Mutations in a minibinder against methylmalonyl-CoA epimerase

The target is a bacterial methylmalonyl-CoA epimerase.

Target sequence: MLPDKDCILDHVAIAVSDLEKSIKIYEDLGLTFAAEREVVESQAVTTAFAAIDENAHIELLCPYGEDGPIHKYIAKKGEGIHHLCFKVPDVEKKAKELRDKGYVLLYDKASMGAGNCLVNFIHPKSTGGVLIEISQKL

Starting binder sequence: NNLKENLTPEQREMLRMRAEALEAEMMEMMNEYMVDGDDMSEEEERAYWDEFDRILKEYHEVLALL

Folding the sequences together gives this model.
Amino acid sequence: MLPDKDCILDHVAIAVSDLEKSIKIYEDLGLTFAAEREVVESQAVTTAFAAIDENAHIELLCPYGEDGPIHKYIAKKGEGIHHLCFKVPDVEKKAKELRDKGYVLLYDKASMGAGNCLVNFIHPKSTGGVLIEISQKL
Amino acid sequence: NNLKENLTPEQREMLRMRAEALEAEMMEMMNEYMVDGDDMSEEEERAYWDEFDRILKEYHEVLALL
């Protein structure tokens, strides 16, 4: 049984040390990675994507270099799930609801993210240590 | 309310690069908290949030110029 479309999974982001080895793991599970890779310079990662269903995908985050946030994350905590992203109809409205309930949001106003989306993040202090992204397709 | 200035393409690109650097710093701080937050003393946590807020303020100031 699937939840209502008001909050759906957009992606699971996974921090990995070896992009090709990790791609093979998920391909062996039955996923197909898109041919495109995306470099996110602000985080010093190369990313790869594989659709899970019509809505959600796996996002692999592979650091290049030794100074980015994902490299430091892996060095301290190891490889693994880095964050979850949920699609919502209205990020600003959802962010306000969450702030009113005591959650800490990264941005005061949603930021423009990839793919013509507005995004915000819920700081892990208020979620039991899980970094959660919320996004709105424009 | 900032009035738009006559930024050159070079000046605008420098501001975009600064915004990206600040965003990376905030992400590093969130990652640090995921790993070490439970082990912070009260003083360490206060310093953490003071720095996070300072970076966030500059980030928004840079975005306002773009």

All structures and binding outcomes here are computed, and none has been measured.

The first variant combines A24E, M30Q and Y33S. In the starting binder, A24 grazes target S42 and P69, M30 nestles among target L106, F121, H123, P124 and L131, and Y33 rests on target H123 and K125. Computed against the start, the outcome is negative for binding. The model cannot place the variant reliably, so its contacts are unknown. A polar amide in the largely hydrophobic site of M30 and the loss of the Y33 ring are plausible costs. The start remains the running best.

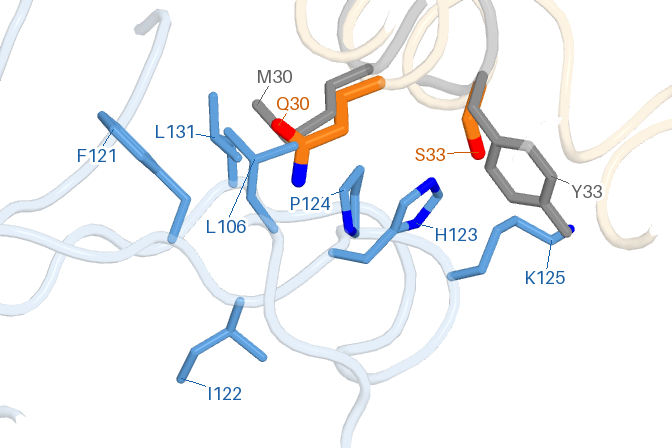
Binder M30Q and Y33S near target L106, H123 and K125, with old side chains in gray, new ones in orange and target residues in blue. Throughout, dashed lines are the polar contacts of just the one model drawn; the description keeps to bonds found in a majority of the models.

Binder M26, on the first helix, touches target L106, while L63, on the second, has no lasting contact. Consider M26L with L63R, a pair predicted to improve binding greatly. L26 keeps the same partner. R63 lies against target Y107, forms a salt bridge with target D108 and hydrogen bonds to the backbone of target K109. Binder L56 and H60 also gain contacts with target L106. Arginine's reach and charge probably suit this loop, though neither mutation is tested alone. This variant becomes the running best.

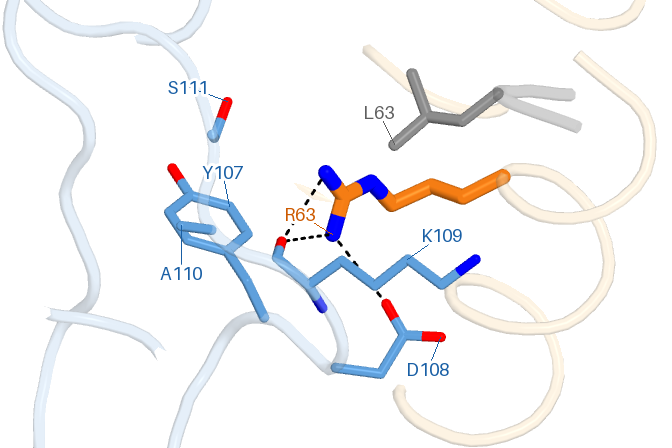
Binder L63R beside target Y107, D108 and K109.

Y48S and R63Y replace a tyrosine that contacts and hydrogen bonds to target H123, and the arginine engaging target Y107, D108 and K109. Status of the pair: predicted affinity sharply diminished versus the running best. Neither new residue holds a stable contact. Serine is probably too short to reach the histidine, and tyrosine lacks the charge to pair with the aspartate. Both mutations are dropped.

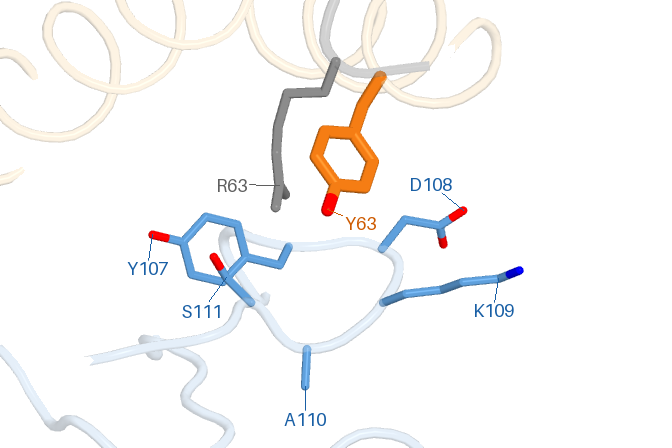
Binder R63Y with the target stretch from Y107 to S111.

Next come E32S, Y33M and F52Y. Binder E32 has no regular partner on the target, Y33 covers target H123, P124 and K125, and F52 meets target H123. This variant is predicted to bind much more weakly than the running best, and is set aside. M33 and Y52 keep their predecessors' partners and S32 gains none, so the contacts do not explain the loss.

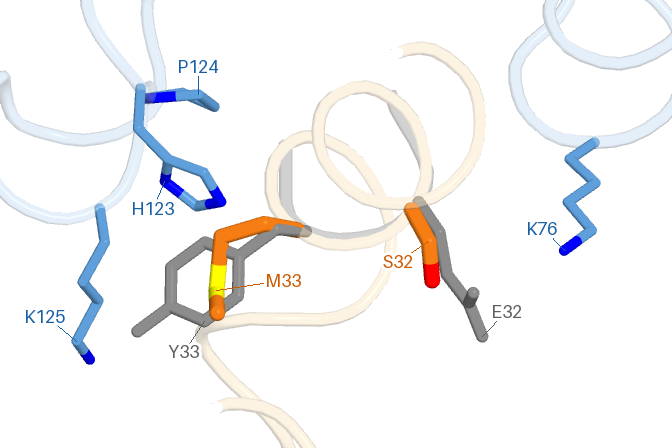
Binder Y33M and E32S with target K76, H123, P124 and K125.

N31T, Y33W and W49D span both helices. Binder N31 hydrogen bonds to target H82 and the P69 backbone, Y33 lies along target H123 to K125, and W49 touches target V104, H123 and K125. The binder bearing all three is expected to stick about as well as the running best, which stays in place. T31 trades the hydrogen bonds for contact with target Y73, W33 keeps the tyrosine's partners, and D49 forms a salt bridge with target K125. The charge pair and the larger ring may offset what is lost.

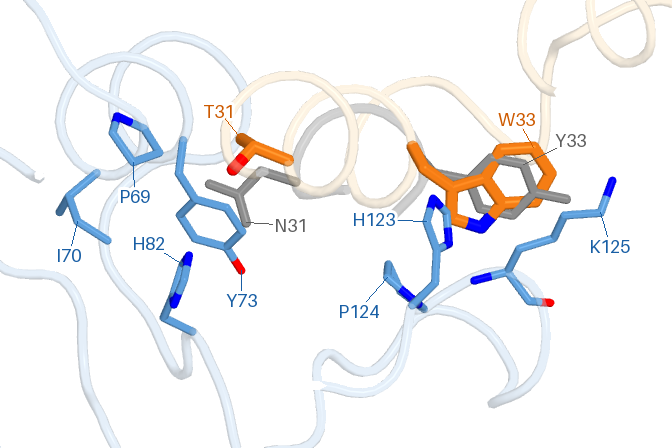
Binder Y33W and N31T with target P69, Y73, H82 and H123 to K125.

L26I and H60Y alter the leucine on target L106 and a histidine that touches target D108 and hydrogen bonds to the backbone of both residues. Against the target, this form is predicted to perform far worse than the running best, and is not kept. The new residues preserve those contacts, and Y60 adds target Y107. However, binder E23 and R63 both lose their hold on that target tyrosine. The new ring may disturb these neighbors, or isoleucine, which branches close to the backbone, may fit less well than leucine.

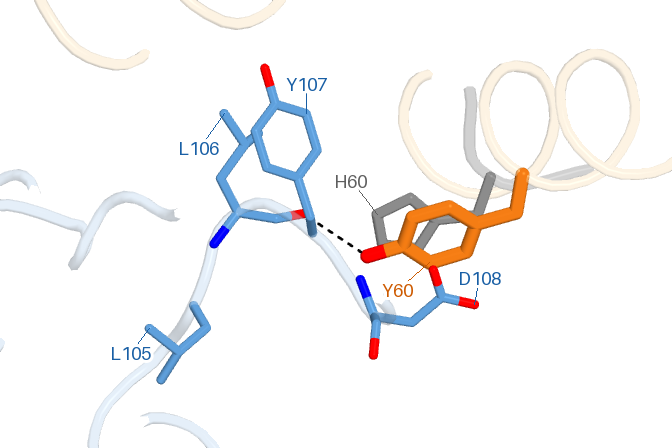
Binder H60Y beside target L105 to D108.

E23L, M27T and M30I all fall on the first helix. Binder E23 touches and hydrogen bonds to target Y107, M27 meets target L106 and F121, and M30 sits among target L106, H123, P124 and L131. Computed versus the running best, the outcome is strongly negative for binding, and none is retained. L23 contacts target L106 and Y107 without the hydrogen bond, T27 only brushes target L106, and I30 loses target P124 and L131. Binder N31 and R63 also lose hydrogen bonds. The shorter, branched side chains probably cannot fill the space the methionines reach.

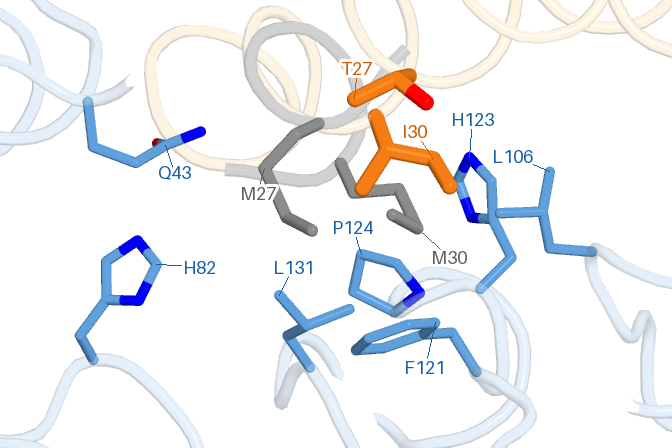
Binder M30I and M27T facing target L106, F121, H123, P124 and L131.

Binder M30 occupies that same site, and E45 forms a salt bridge with target K125. Consider M30L with E45D, a pair that is predicted to worsen binding and is not carried forward. L30 keeps the methionine's partners and D45 keeps the salt bridge, although binder R63 slips off target Y107. The local contacts offer no clear explanation, but side-chain length and flexibility may matter even when the partners stay the same.

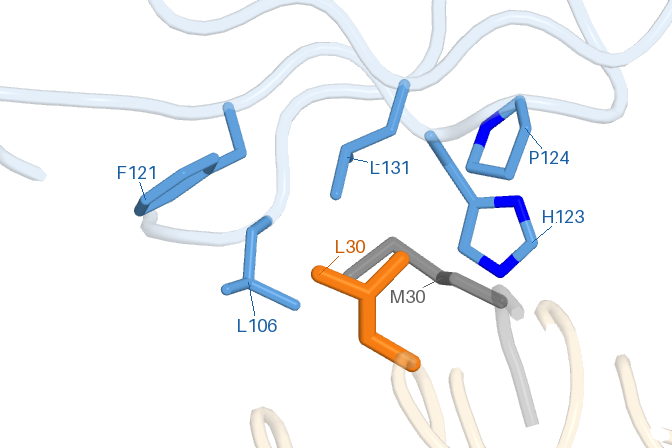
Binder M30L among target L106, H123, P124 and L131.

N31T returns, now with M34V. Binder N31 bonds to target H82 and the P69 backbone, and M34 reaches target Y73, H82, P124 and L131. Status of this variant: predicted affinity roughly retained, with the running best unchanged. T31 loses the backbone bond but still bonds to target H82 and leans on target Y73. V34 touches only target P124. This part of the helix appears to tolerate smaller side chains.

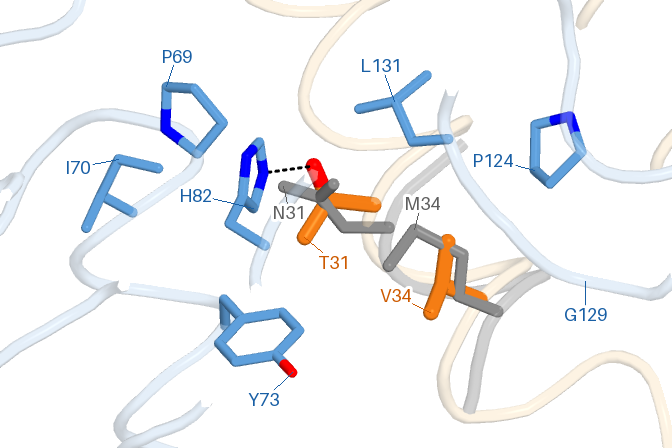
Binder M34V and N31T near target Y73, H82, P124 and L131.

E23Y, Y59F and H60W face one target loop. Binder E23 and Y59 touch target Y107, E23 with a hydrogen bond, while H60 rests on target D108 and bonds to the backbone there and at target L106. Against the target, this form is predicted to perform better than the running best. Y23 bonds to target Q43 and contacts target L106 and Y107, and F59 spans those last two as well. W60 keeps the histidine's contacts apart from the bond to target D108. Broader aromatic cover of the loop may explain the gain. All three mutations join the running best.

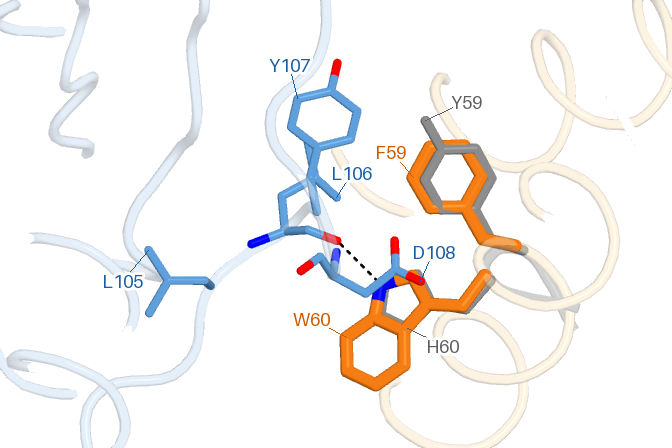
Binder H60W and Y59F against target L106, Y107 and D108.

The next variant carries M27F, E32V and L56E. Binder M27 now touches target P69, F121 and L131, E32 has no persistent contact, and L56 sits on target L106. The variant is predicted to show far weaker binding than the running best, and is discarded. F27 adds target Q43 and L106, V32 stays unengaged, and E56 merely skims target L105. Binder F59 and W60 lose their links to target L106, and Y23 loses its bond to target Q43. A charge beside the target leucine is a likely penalty, and the rigid F27 ring may also displace its neighbors.

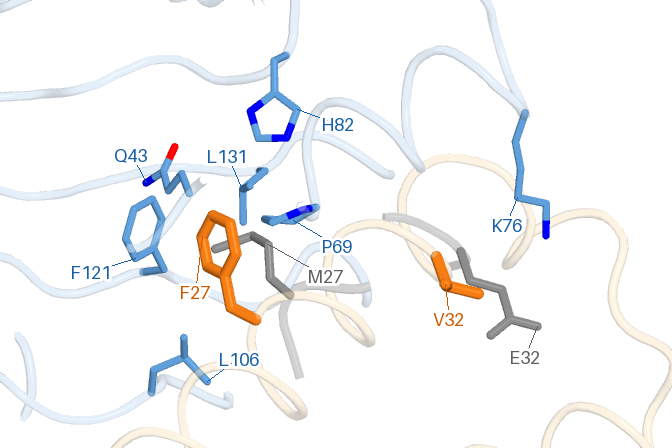
Binder M27F and E32V with target Q43, P69, K76, L106 and F121.

Y23E, a reversion, comes with E28D and D53M. Binder Y23 contacts target Q43, L106 and Y107, E28 forms a salt bridge with target K72, and D53 has no settled partner. The binder bearing these mutations is expected to stick better than the running best. E23 again bonds to target Y107, D28 keeps the salt bridge, and M53 reaches target V104. The added hydrophobic contact may be what helps, though it is not isolated, and tyrosine at position 23 seems dispensable. This variant is the new running best.

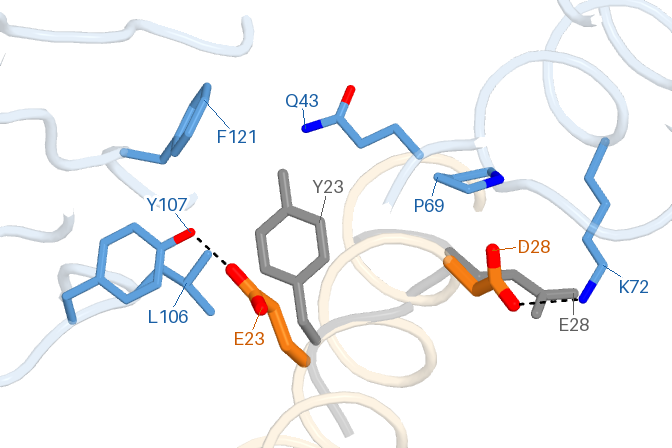
Binder Y23E and E28D with target Q43, K72 and Y107.

M30H and V35P replace the methionine among target L106, H123, P124 and L131, and a valine against target Y73, K76 and K77. Computed against the running best, the outcome is heavily negative for binding, so both are dropped. H30 keeps the same partners, but P35 moves to target G129. Binder M27, N31 and M34 lose contacts, while the binder backbone gains hydrogen bonds to target K77. Proline, lacking a backbone NH, may distort the end of the helix, and histidine may be too polar for its site.

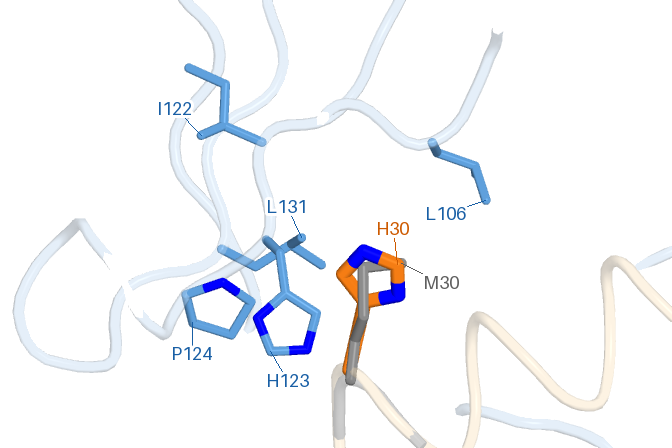
Binder M30H surrounded by target L106, H123, P124 and L131.

Binder N31 engages target P69, Y73 and H82, V35 touches target Y73, K76 and K77, and W60 meets target D108 and the L106 backbone. Consider N31L, V35P and W60Q, which together are predicted to worsen binding and are not kept. L31 contacts target Y73, H82 and L131, but its side chain cannot hydrogen bond. P35 shifts to target G128 and G129, and Q60 preserves the tryptophan's contacts. Once more the binder backbone bonds to target K77 and binder M34 leaves target Y73, which suggests that the shared proline rearranges this region.

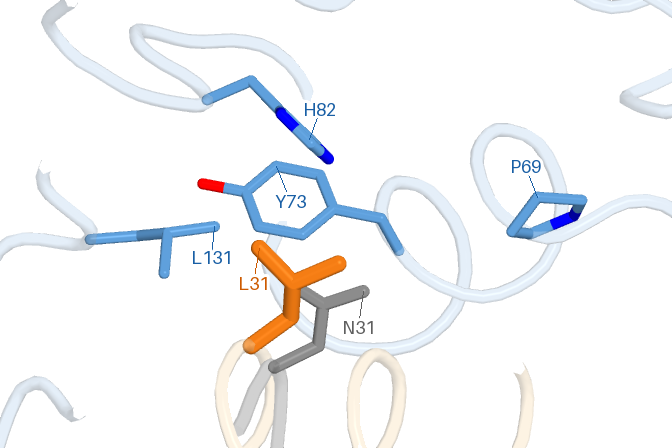
Binder N31L near target P69, Y73, H82 and L131.

L26V, F59R and R63F follow. Binder L26 touches target L106, F59 covers target L106 and Y107, and R63 holds target Y107 to K109. Against the target, this form is modeled to perform far worse than the running best, and is set aside. V26 keeps its partner, R59 touches target Y107 and bonds to the target L106 backbone, and F63 hardly reaches target D108. Binder E23 loses its hydrogen bond and D28 its salt bridge. Losing the charge pair at position 63 and some hydrophobic cover of the target leucine probably contributes.

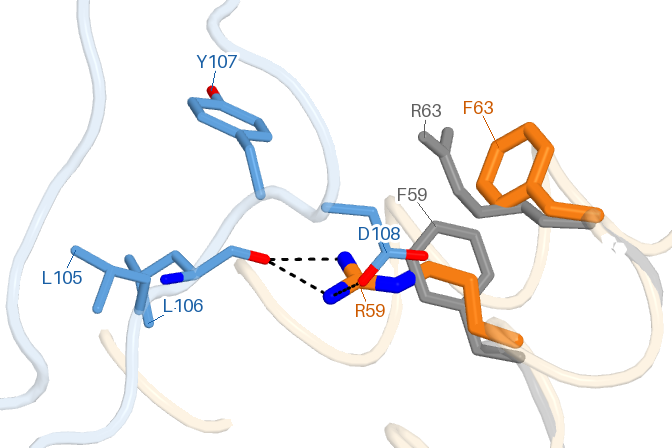
Binder F59R and R63F beside target L105 to D108, with the old binder overlaid on the new pose.

D28Y and R63W replace the binder residues that form salt bridges with target K72 and D108, respectively. Status of the pair: predicted affinity diminished versus the running best, which stands. Y28 lies against target P69 and K72. W63 touches target Y107 and S111 and retains the bond to the target K109 backbone. Both salt bridges disappear, and binder M53 leaves target V104. The aromatic contacts apparently do not make up for these losses.

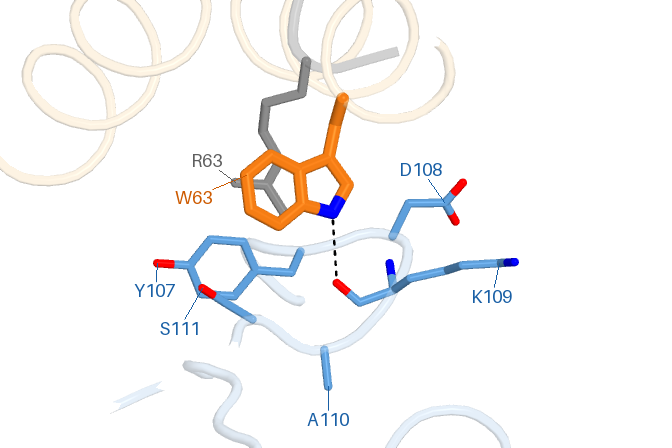
Binder R63W alongside target Y107, D108, K109 and S111.

The best design overall is the Y23E, E28D and D53M variant. It differs from the start by M26L, E28D, D53M, Y59F, H60W and L63R, and is predicted to bind far better, with a confidently modeled interface.

Final binder sequence: NNLKENLTPEQREMLRMRAEALEAELMDMMNEYMVDGDDMSEEEERAYWDEFMRILKEFWEVRALL

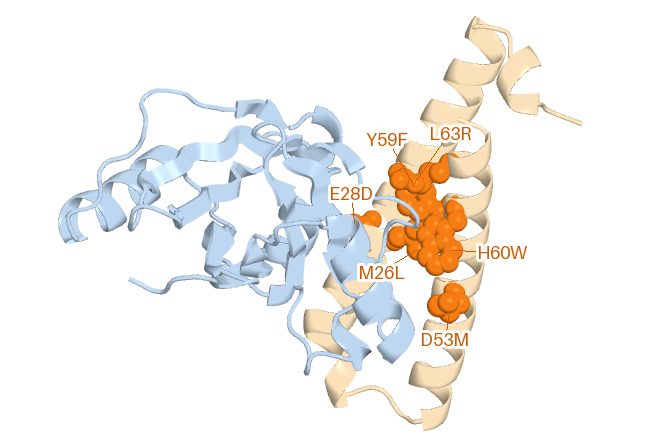
The final complex, with the target in pale blue, the binder in pale orange and side chains that differ from the start as orange spheres.

The predictions favor a binder that surrounds target L106 with hydrophobic side chains, here L26, M27, M30, L56 and F59, with M53 extending the patch to target V104. Along the same loop they favor specific polar contacts: binder E23 bonding to target Y107, W60 bonding to the target L106 backbone, and a long, positive R63 pairing with target D108. Binder aromatics Y33, Y48, W49 and F52 gather around target H123. Binder N31, M34 and V35 cover the area around target Y73, and an acid at binder position 28 pairs with target K72.

Because the mutations come in groups, preferences at single positions are inferences. Binder T31, W33, V34 and D49 are tolerated in the combinations tried, whereas every variant replacing M30 or R63 fares worse. The predictions favor keeping those two residues and the ring at position 48, while avoiding beta-branched side chains at 26, 27 and 30, proline at 35 and a negative charge at 56.